# Mutating a minibinder against RsbS

The target is the RsbT antagonist protein RsbS from Eubacteriales: MDKTSLLKIGKVLILSIEGEVNDFSVVSMQDMLLKEVRNTSTRGVILNIARLEIVDSYMARVLSDTARMIRLMGGITILVGVNPMIALTMVDMGLDIKEVKTALNLDAALELLTGLTTLGRYSEESL

The starting design is a 63-residue minibinder: MKLTKEEKEELRKLQIELAEELFEIRDELAKNSKDDAKVDEYFQIEHDVLFDILKEIKKLIDQ

Folding the sequences together gives this model.
């Protein structure tokens, strides 16, 4: 996990990615995150990429696939820090951006997760 | 609907400019708002529409 950090706050996982991230690190990140979601019954995941200026096409696909897998497991993924170059990369790859919610910053992502988990079901879980 | 190489290049330039404008507006509003979550929620709808436009431009370029 060279340039990644994983923080857990209640039922929310925050994965922050910064610096140079290669294909090997991205796959390791995905595996680590999906294991944590499965093992802890996490309901919300925030992918913080605000420190990245560019995401290559492989990383964009891994991030999109990760969000889809989390959705299939009953979770919600919010992407924080999308910039124009990253948005264009996702479009260029044909990734469905509507499947991944975005938020301005971590605070907005936490608020969005709280609203979405409450509206989606009567969950007793804490964030 | 075949586009010339020049037309594809112009569409790509517009696509990039649109993406940049979208995020500049979002960033500017966040700087001037004390309620970032509500600003972001409001622009989530506008953001989705602009992403759809970016995708449609991509489809035209790829034809």
């Amino acid at each position: 996990m060279d340039k990644t950090s994983l923080l857990k706050i209640g039922k929310v996982l925050i994965l922050s990615i910064e610096g140079e991230v290669n294909d090997f690190s991205v796959v390791s990140m995905q595996d680590m995150l999906l294991k944590e979601v499965r093992n802890t019954s996490t309901r919300g995941v925030i992918l913080n990429i605000a420190r990245l200026e560019i995401v290559d096409s492989y990383m964009a696909r891994v991030l999109s696939d990760t969000a889809r897998m989390i959705r299939l497991m009953g979770g919600i993924t919010i992407l924080v820090g999308v910039n124009p170059m990253i948005a264009l990369t996702m479009v260029d790859m044909g990734l469905d951006i509507k499947e991944v919610k975005t938020a301005l910053n971590l605070d907005a992502a936490l608020e969005l997760l709280t609203g979405l988990t409450t509206l989606g079901r009567y969950s007793e879980e804490s964030l | 609907m075949k586009l010339t190489k020049e037309e594809k290049e112009e569409l790509r330039k517009l696509q990039i400019e649109l993406a940049e404008e979208l995020f500049e507006i979002r960033d500017e509003l966040a700087k001037n708002s004390k309620d970032d979550a509500k600003v972001d929620e409001y622009f989530q709808i506008e953001h989705d529409v602009l992403f759809d436009i970016l995708k449609e431009i991509k489809k035209l370029i790829d034809q």

The binder lays two helices across a site made of target helices and loops. Helix 1 covers the target's Pro84 and Leu88, and its Arg12 forms a salt bridge with target Asp92. Helix 2 runs from the loop around target Leu104 to the hydrophobic surface of target Ala87, Val91 and Ile97. All structures and binding outcomes here are predicted, not measured. Each mutant is compared with the parent sequence, meaning the best design so far.

Mutant 1. Asp36Leu and His47Phe both lie in helix 2. Asp36 touches target Leu104 and hydrogen-bonds to Asn105, while His47 only grazes target Thr102. The mutant is predicted to outperform the starting design and becomes the parent sequence. Leu36 keeps the Leu104 contact, Phe47 settles against target Ala87 and Ile97, and binder Glu41 reaches target Leu112. Covering nonpolar surface with a phenyl ring plausibly helps, though either mutation could be responsible.

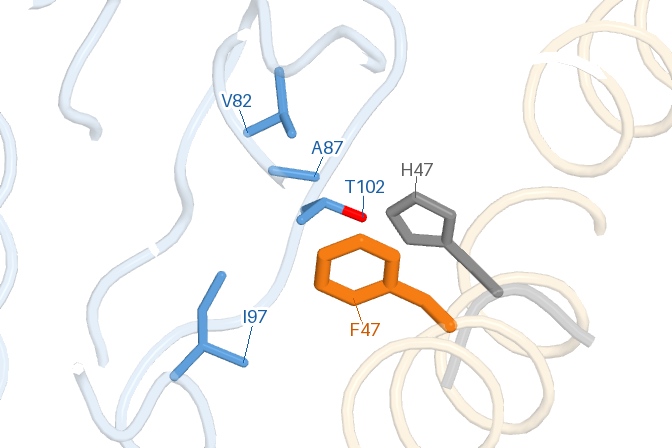
His47Phe, with the old side chain gray, the new one orange, and target Val82, Ala87, Ile97 and Thr102 blue. These views use one predicted model apiece and draw its polar contacts as dashes; the discussion ignores those that don't recur across predictions.

Mutant 2. Ile16Val shortens a helix 1 residue resting on target Leu88. Asp40Asn neutralizes a helix 2 residue that touches target Ala103 and hydrogen-bonds to the Leu104 backbone. The predicted effect on binding is about neutral, so the parent sequence stays. Val16 still meets Leu88, and Asn40 adds a hydrogen bond to the target Thr102 backbone. Binder Gln15 and Glu41 lose contacts, so gains and losses may cancel.

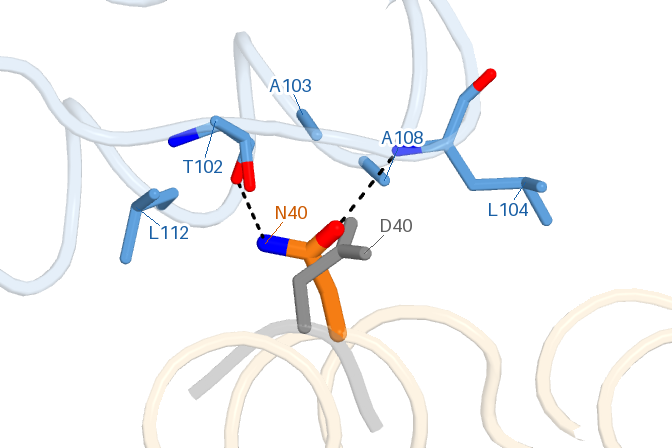
Asp40Asn beside target Thr102, Ala103 and Leu104.

Mutant 3. Arg26Leu replaces a helix 1 contact with target Leu104, and Phe51Leu replaces a helix 2 ring lying against target Met90, Val91, Leu95 and Ile97. Predicted affinity stays about the same, and neither mutation is kept. Leu26 has no stable partner, and Leu51 retains only Ile97. New contacts elsewhere, including binder Phe43 with target Thr102 and Ala103, may compensate.

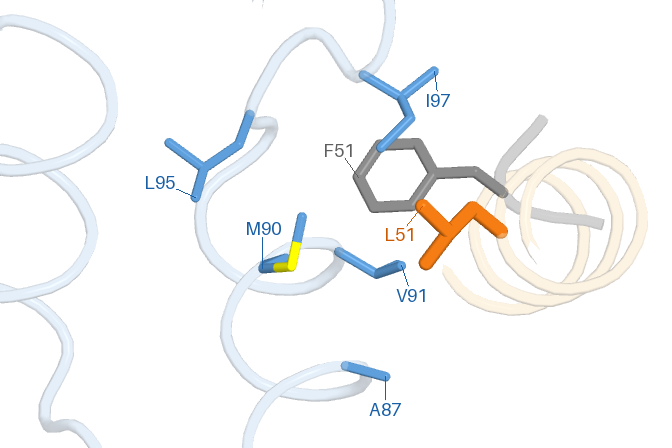
Phe51Leu among target Met90, Val91, Leu95 and Ile97.

Mutant 4. Ala30Met enlarges a helix 1 residue touching target Leu104, and Asp52Pro changes a helix 2 residue that brushes target Lys98. Modelled engagement with the target weakens, and the parent sequence stands. No reliable bound structure emerges. Proline lacks the backbone NH that a helix needs and may disrupt helix 2, although crowding by methionine is also possible.

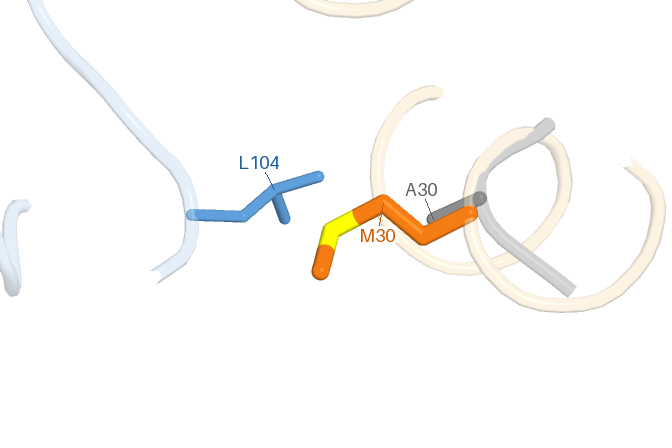
Ala30Met near target Leu104, with the mutant laid onto the parent sequence's pose.

Mutant 5. Phe23Val removes a helix 1 ring spanning target Val82, Asn83, Pro84 and Ala87. Lys55Trp puts a bulky ring where helix 2 touches target Val91. With both in place, predicted binding falls sharply, and the pair is dropped. The binder cannot be placed with confidence. Valine is probably too short to cover the same surface, but tryptophan may contribute to the loss.

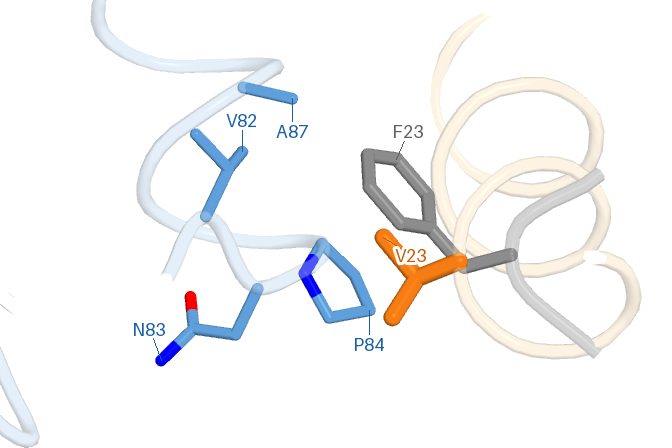
Phe23Val against target Val82, Asn83, Pro84 and Ala87.

Mutant 6. Arg26Pro alters the contact with target Leu104, and Phe47Trp enlarges the ring on target Ala87 and Ile97. This binder is predicted to underperform the parent sequence and is set aside. Its placement is too uncertain to read contacts from. Proline could distort helix 1, or tryptophan could be too large for the space.

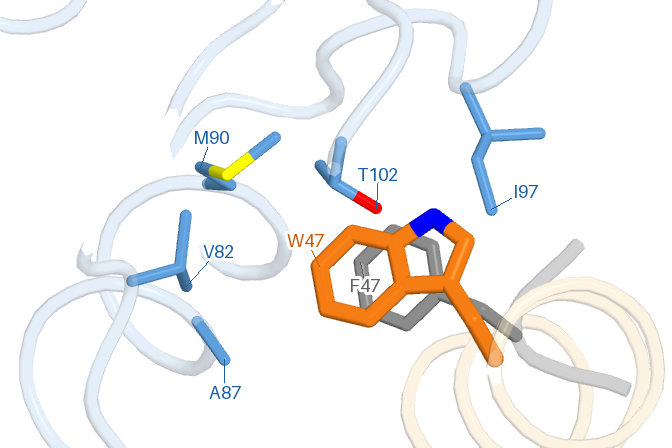
Phe47Trp with target Val82, Ala87, Met90, Ile97 and Thr102.

Mutant 7. Asp40Glu lengthens the side chain bonded to the target Leu104 backbone, and Leu54Ile reshapes a helix 2 contact with target Leu88 and Val91. The computed effect is reduced binding, so neither is retained. There is no dependable complex to inspect. Both mutations look conservative, but an extra methylene or a shifted branch can spoil a close fit.

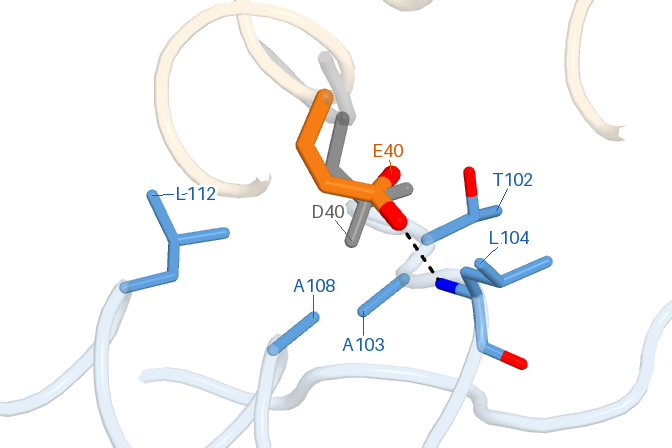
Asp40Glu beside target Thr102, Ala103 and Leu104.

Mutant 8. Leu22Ala trims a helix 1 residue with no lasting target contact. Phe51Met replaces the ring on target Met90, Val91, Leu95 and Ile97. Predicted affinity goes up, making this the parent sequence. Ala22 stays off the target, Met51 lies against target Ala87, Val91 and Ile97, and binder Phe47 gains target Val82. Flexible methionine may let its neighbour fit better, though an indirect effect of Ala22 cannot be excluded.

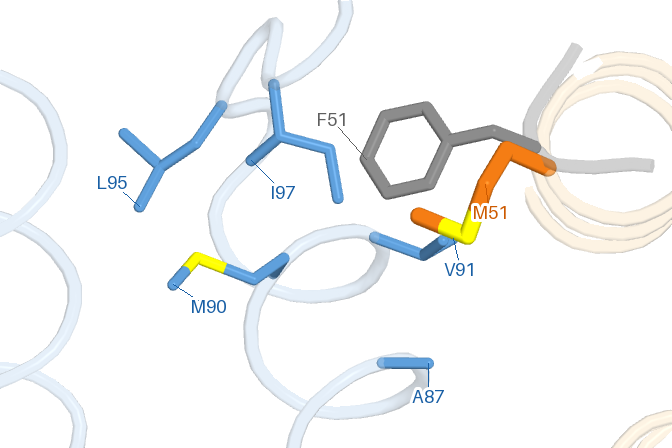
Phe51Met among target Ala87, Met90, Val91, Leu95 and Ile97.

Mutant 9. Asp52Gln changes a residue now salt-bridged to target Lys98, and Lys58Asp reverses a helix 2 charge beside target Val91 and Asp92. Engagement is expected to fade markedly, and the mutant is discarded. Gln52 loses the bridge, while Asp58 still touches Val91 but brings negative charge close to Asp92. Lost attraction and added repulsion probably both count.

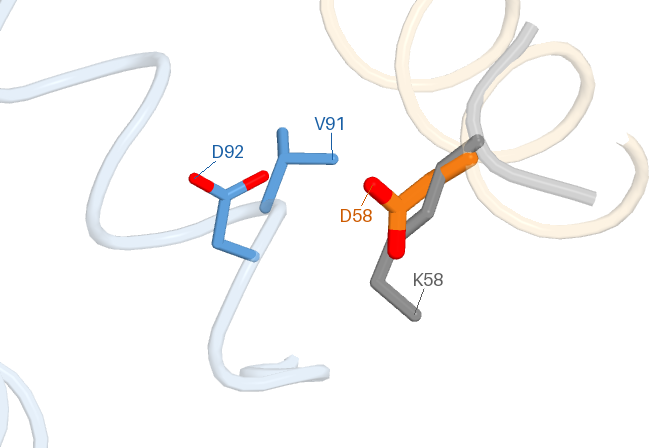
Lys58Asp next to target Val91 and Asp92.

Mutant 10. Ile16Met changes a contact with target Leu88, and Phe47Leu removes the ring now on target Val82, Ile97 and Thr102. With these in place, predicted binding stays roughly level, and the parent sequence is unchanged. Met16 adds target Met85, while Leu47 holds only Ile97. Binder Lys55 gains a salt bridge to target Asp96 as binder Arg12 loses its own, suggesting an even trade.

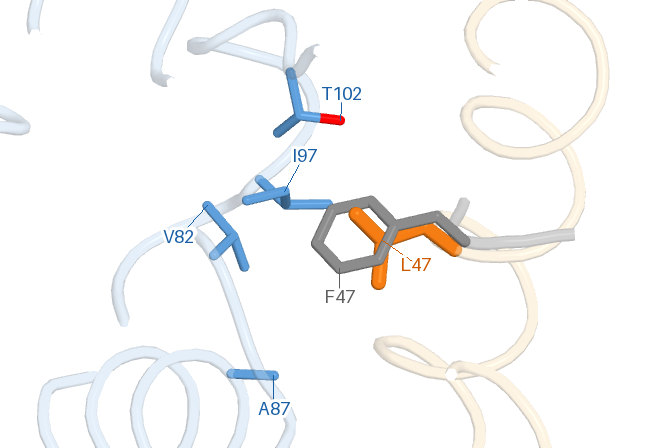
Phe47Leu with target Val82, Ala87, Ile97 and Thr102.

Mutant 11. Phe47Leu again replaces the ring on target Val82, Ile97 and Thr102, this time with Lys58Glu beside target Val91 and Asp92. The binder is predicted to fall far short of the parent sequence and is not kept. Leu47 scarcely reaches the target, and Glu58 sits near the like-charged Asp92. Since Leu47 is tolerated in mutant 10, and mutant 9 also has an acid at 58, charge repulsion is the likelier cause.

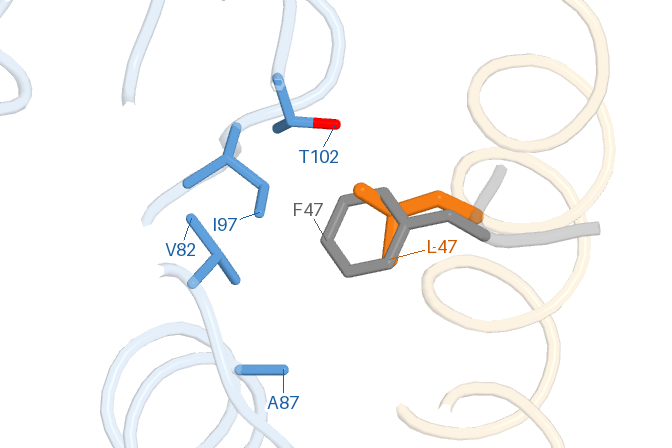
Phe47Leu near target Val82, Ala87, Ile97 and Thr102.

Mutant 12. Gln15Met and Arg26Phe both lie in helix 1. Gln15 rests on target Leu88, while Arg26 touches target Leu104 and hydrogen-bonds to the Val82 backbone. The predicted effect is an improvement, and both join the parent sequence. Met15 gives Leu88 a nonpolar partner, whereas Phe26 only skims Leu104. Binder Leu36 shifts from Leu104 to target Asp107 and Ala108, and binder Asp35 no longer lies close to target Glu111. Better hydrophobic matching and less repulsion may both contribute.

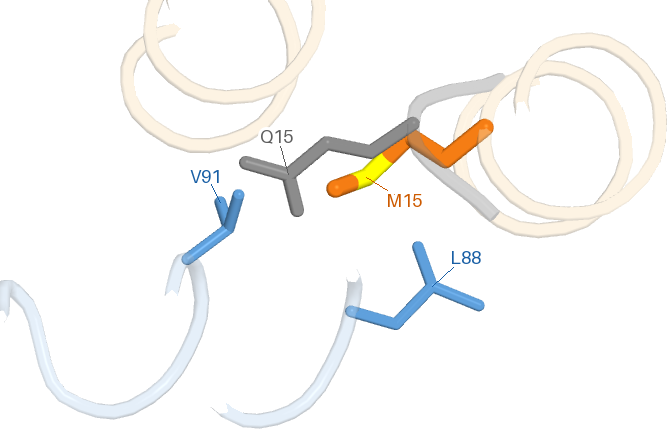
Gln15Met beside target Leu88 and Val91.

Mutant 13. Ala37Lys and Phe47Arg add positive charges to helix 2, where Ala37 grazes target Glu111 and Phe47 covers target Val82, Ile97 and Thr102. Predicted affinity drops steeply, so the parent sequence stays. No trustworthy binding arrangement is found. Burying arginine's charge against hydrophobic residues is a plausible cost, though Lys37 is not tested separately.

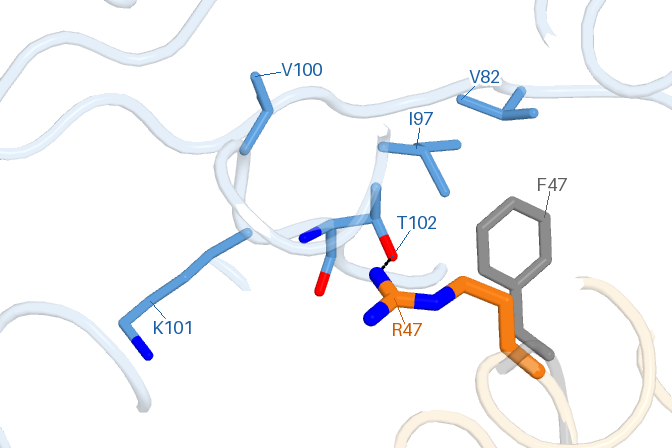
Phe47Arg with target Val82, Ile97, Val100, Lys101 and Thr102.

Mutant 14. Asp40Asn returns, at a residue touching target Ala103 and Ala108 and bonded to the Leu104 backbone. It comes with Ile53Glu, at a helix 2 position without a regular target partner. Modelled engagement strengthens, and both are carried forward. Asn40 keeps the same contacts and Glu53 gains none, so the contacts do not explain the result. Asp40Asn is also part of the neutral mutant 2, so any benefit from it may depend on context.

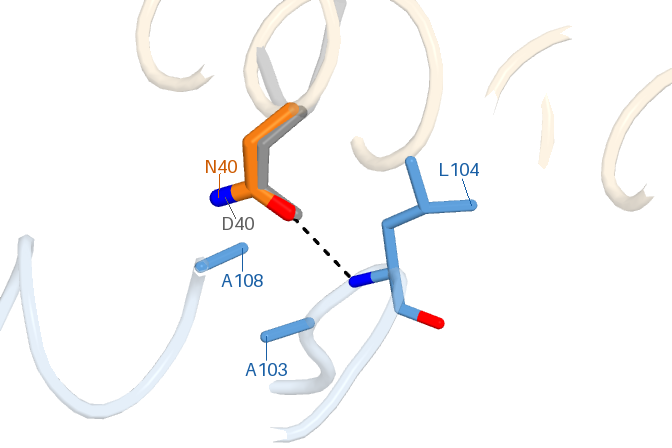
Asp40Asn beside target Ala103, Leu104 and Ala108.

Mutant 15. Glu24Ala in helix 1 and Val49Lys in helix 2 change residues that make no consistent target contact. With both in place, computed binding stays about level, and neither is adopted. The new side chains also remain off the interface, which probably explains the tolerance.

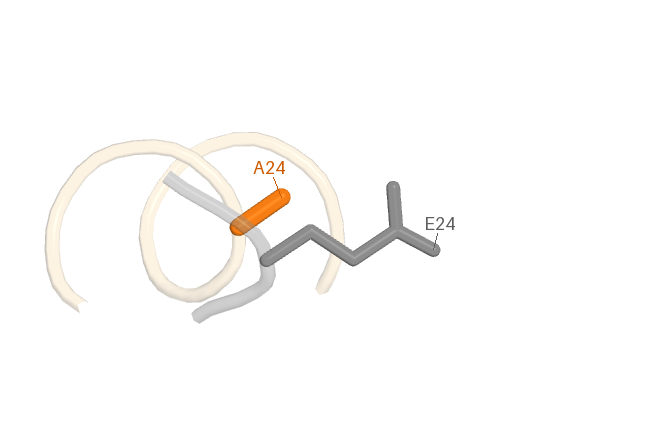
Glu24Ala, with no target residue near enough to draw.

Mutant 16. Phe43Leu and Gln44His change neighbours in helix 2. Phe43 lies along target Thr102, Ala103 and Leu104, and Gln44 hydrogen-bonds to the Thr102 backbone. The binder is predicted to perform far below the parent sequence and is dropped. His44 preserves that bond and touches target Lys101, but Leu43 reaches only Leu104, and binder Asn40 loses its Ala103 contact and backbone hydrogen bond. The ring may help seat this stretch against the loop.

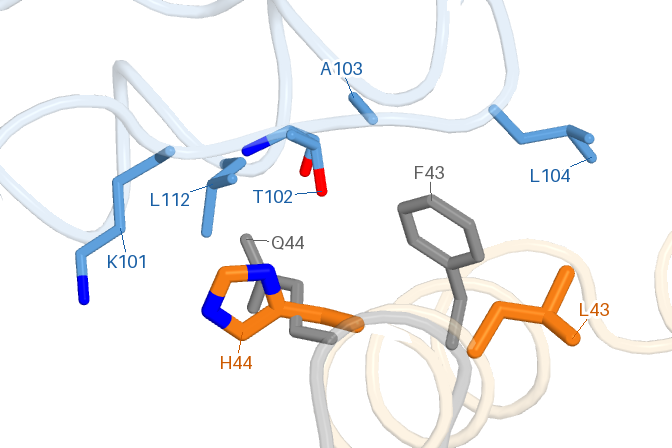
Phe43Leu and Gln44His along target Lys101, Thr102, Ala103 and Leu104.

Mutant 17. Ile16Phe and Ala19Phe put rings into helix 1, where Ile16 touches target Leu88 and Ala19 sits against target Pro84 and Leu88. The predicted effect is a large reduction in binding, and the parent sequence remains. The complex cannot be modelled with confidence. A space that suits alanine's methyl group may not admit a ring, though Phe16 could also crowd the interface.

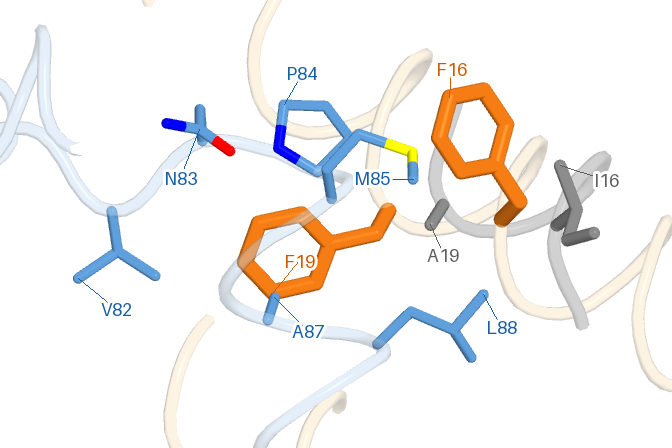
Ala19Phe and Ile16Phe near target Pro84, Met85, Ala87 and Leu88.

Mutant 18. Ala19Ser adds a hydroxyl beside target Pro84 and Leu88, and Phe43Leu again removes the ring on target Thr102, Ala103 and Leu104. Predicted affinity goes down greatly, and neither is kept. Ser19 retains its contacts and hydrogen-bonds to the Pro84 backbone. Leu43 again touches only Leu104, and binder Asn40 suffers the same losses as in mutant 16. That repetition points to Phe43Leu, without clearing serine.

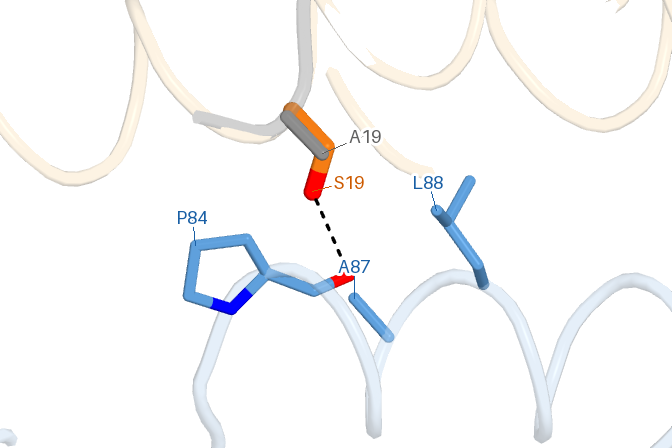
Ala19Ser beside target Pro84, Ala87 and Leu88.

The best design overall is mutant 14: MKLTKEEKEELRKLMIELAEEAFEIFDELAKNSKDLAKVNEYFQIEFDVLMDELKEIKKLIDQ

It carries Gln15Met, Leu22Ala, Arg26Phe, Asp36Leu, Asp40Asn, His47Phe, Phe51Met and Ile53Glu. It is predicted to bind far better than the starting design, and its interface is modelled with confidence.

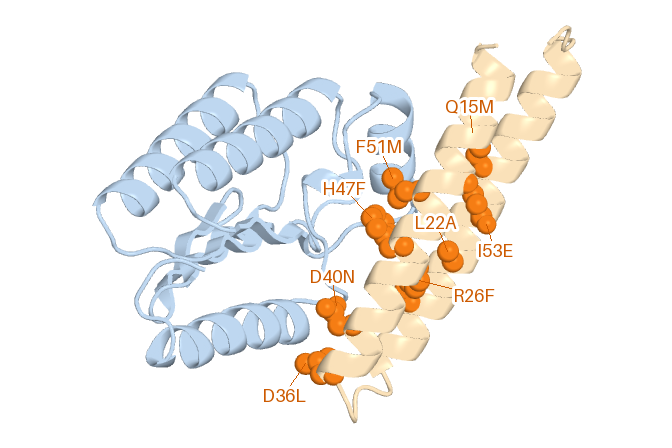
The whole final complex, with the target pale blue, the binder pale orange, and side chains that differ from the start as orange spheres.

Against RsbS, the predictions favor a closely fitted hydrophobic face with polar contacts at its ends. On binder helix 1, this means nonpolar Met15 and Ile16 on target Leu88, a small Ala19 against target Pro84 and Leu88, and aromatic Phe23 across target Val82 to Pro84. On helix 2, Phe47, Met51 and Leu54 together cover target Val82, Ala87, Leu88, Val91 and Ile97, and leucine can be tolerated at binder positions 47 and 51.

At the target's Thr102 to Leu104 loop, the predictions favor the binder's Phe43 ring, with Asn40 (or aspartate) and Gln44 hydrogen-bonding to the target backbone. Near target Asp92, they favor positive charge, supplied by binder Arg12 and Lys58.

The changes they most consistently disfavor are an acid at binder position 58 and leucine in place of Phe43. Because the mutations come in pairs, the other cautions are less certain: avoid charge at 47, bulk at 19, a small residue at 23, and proline within either helix.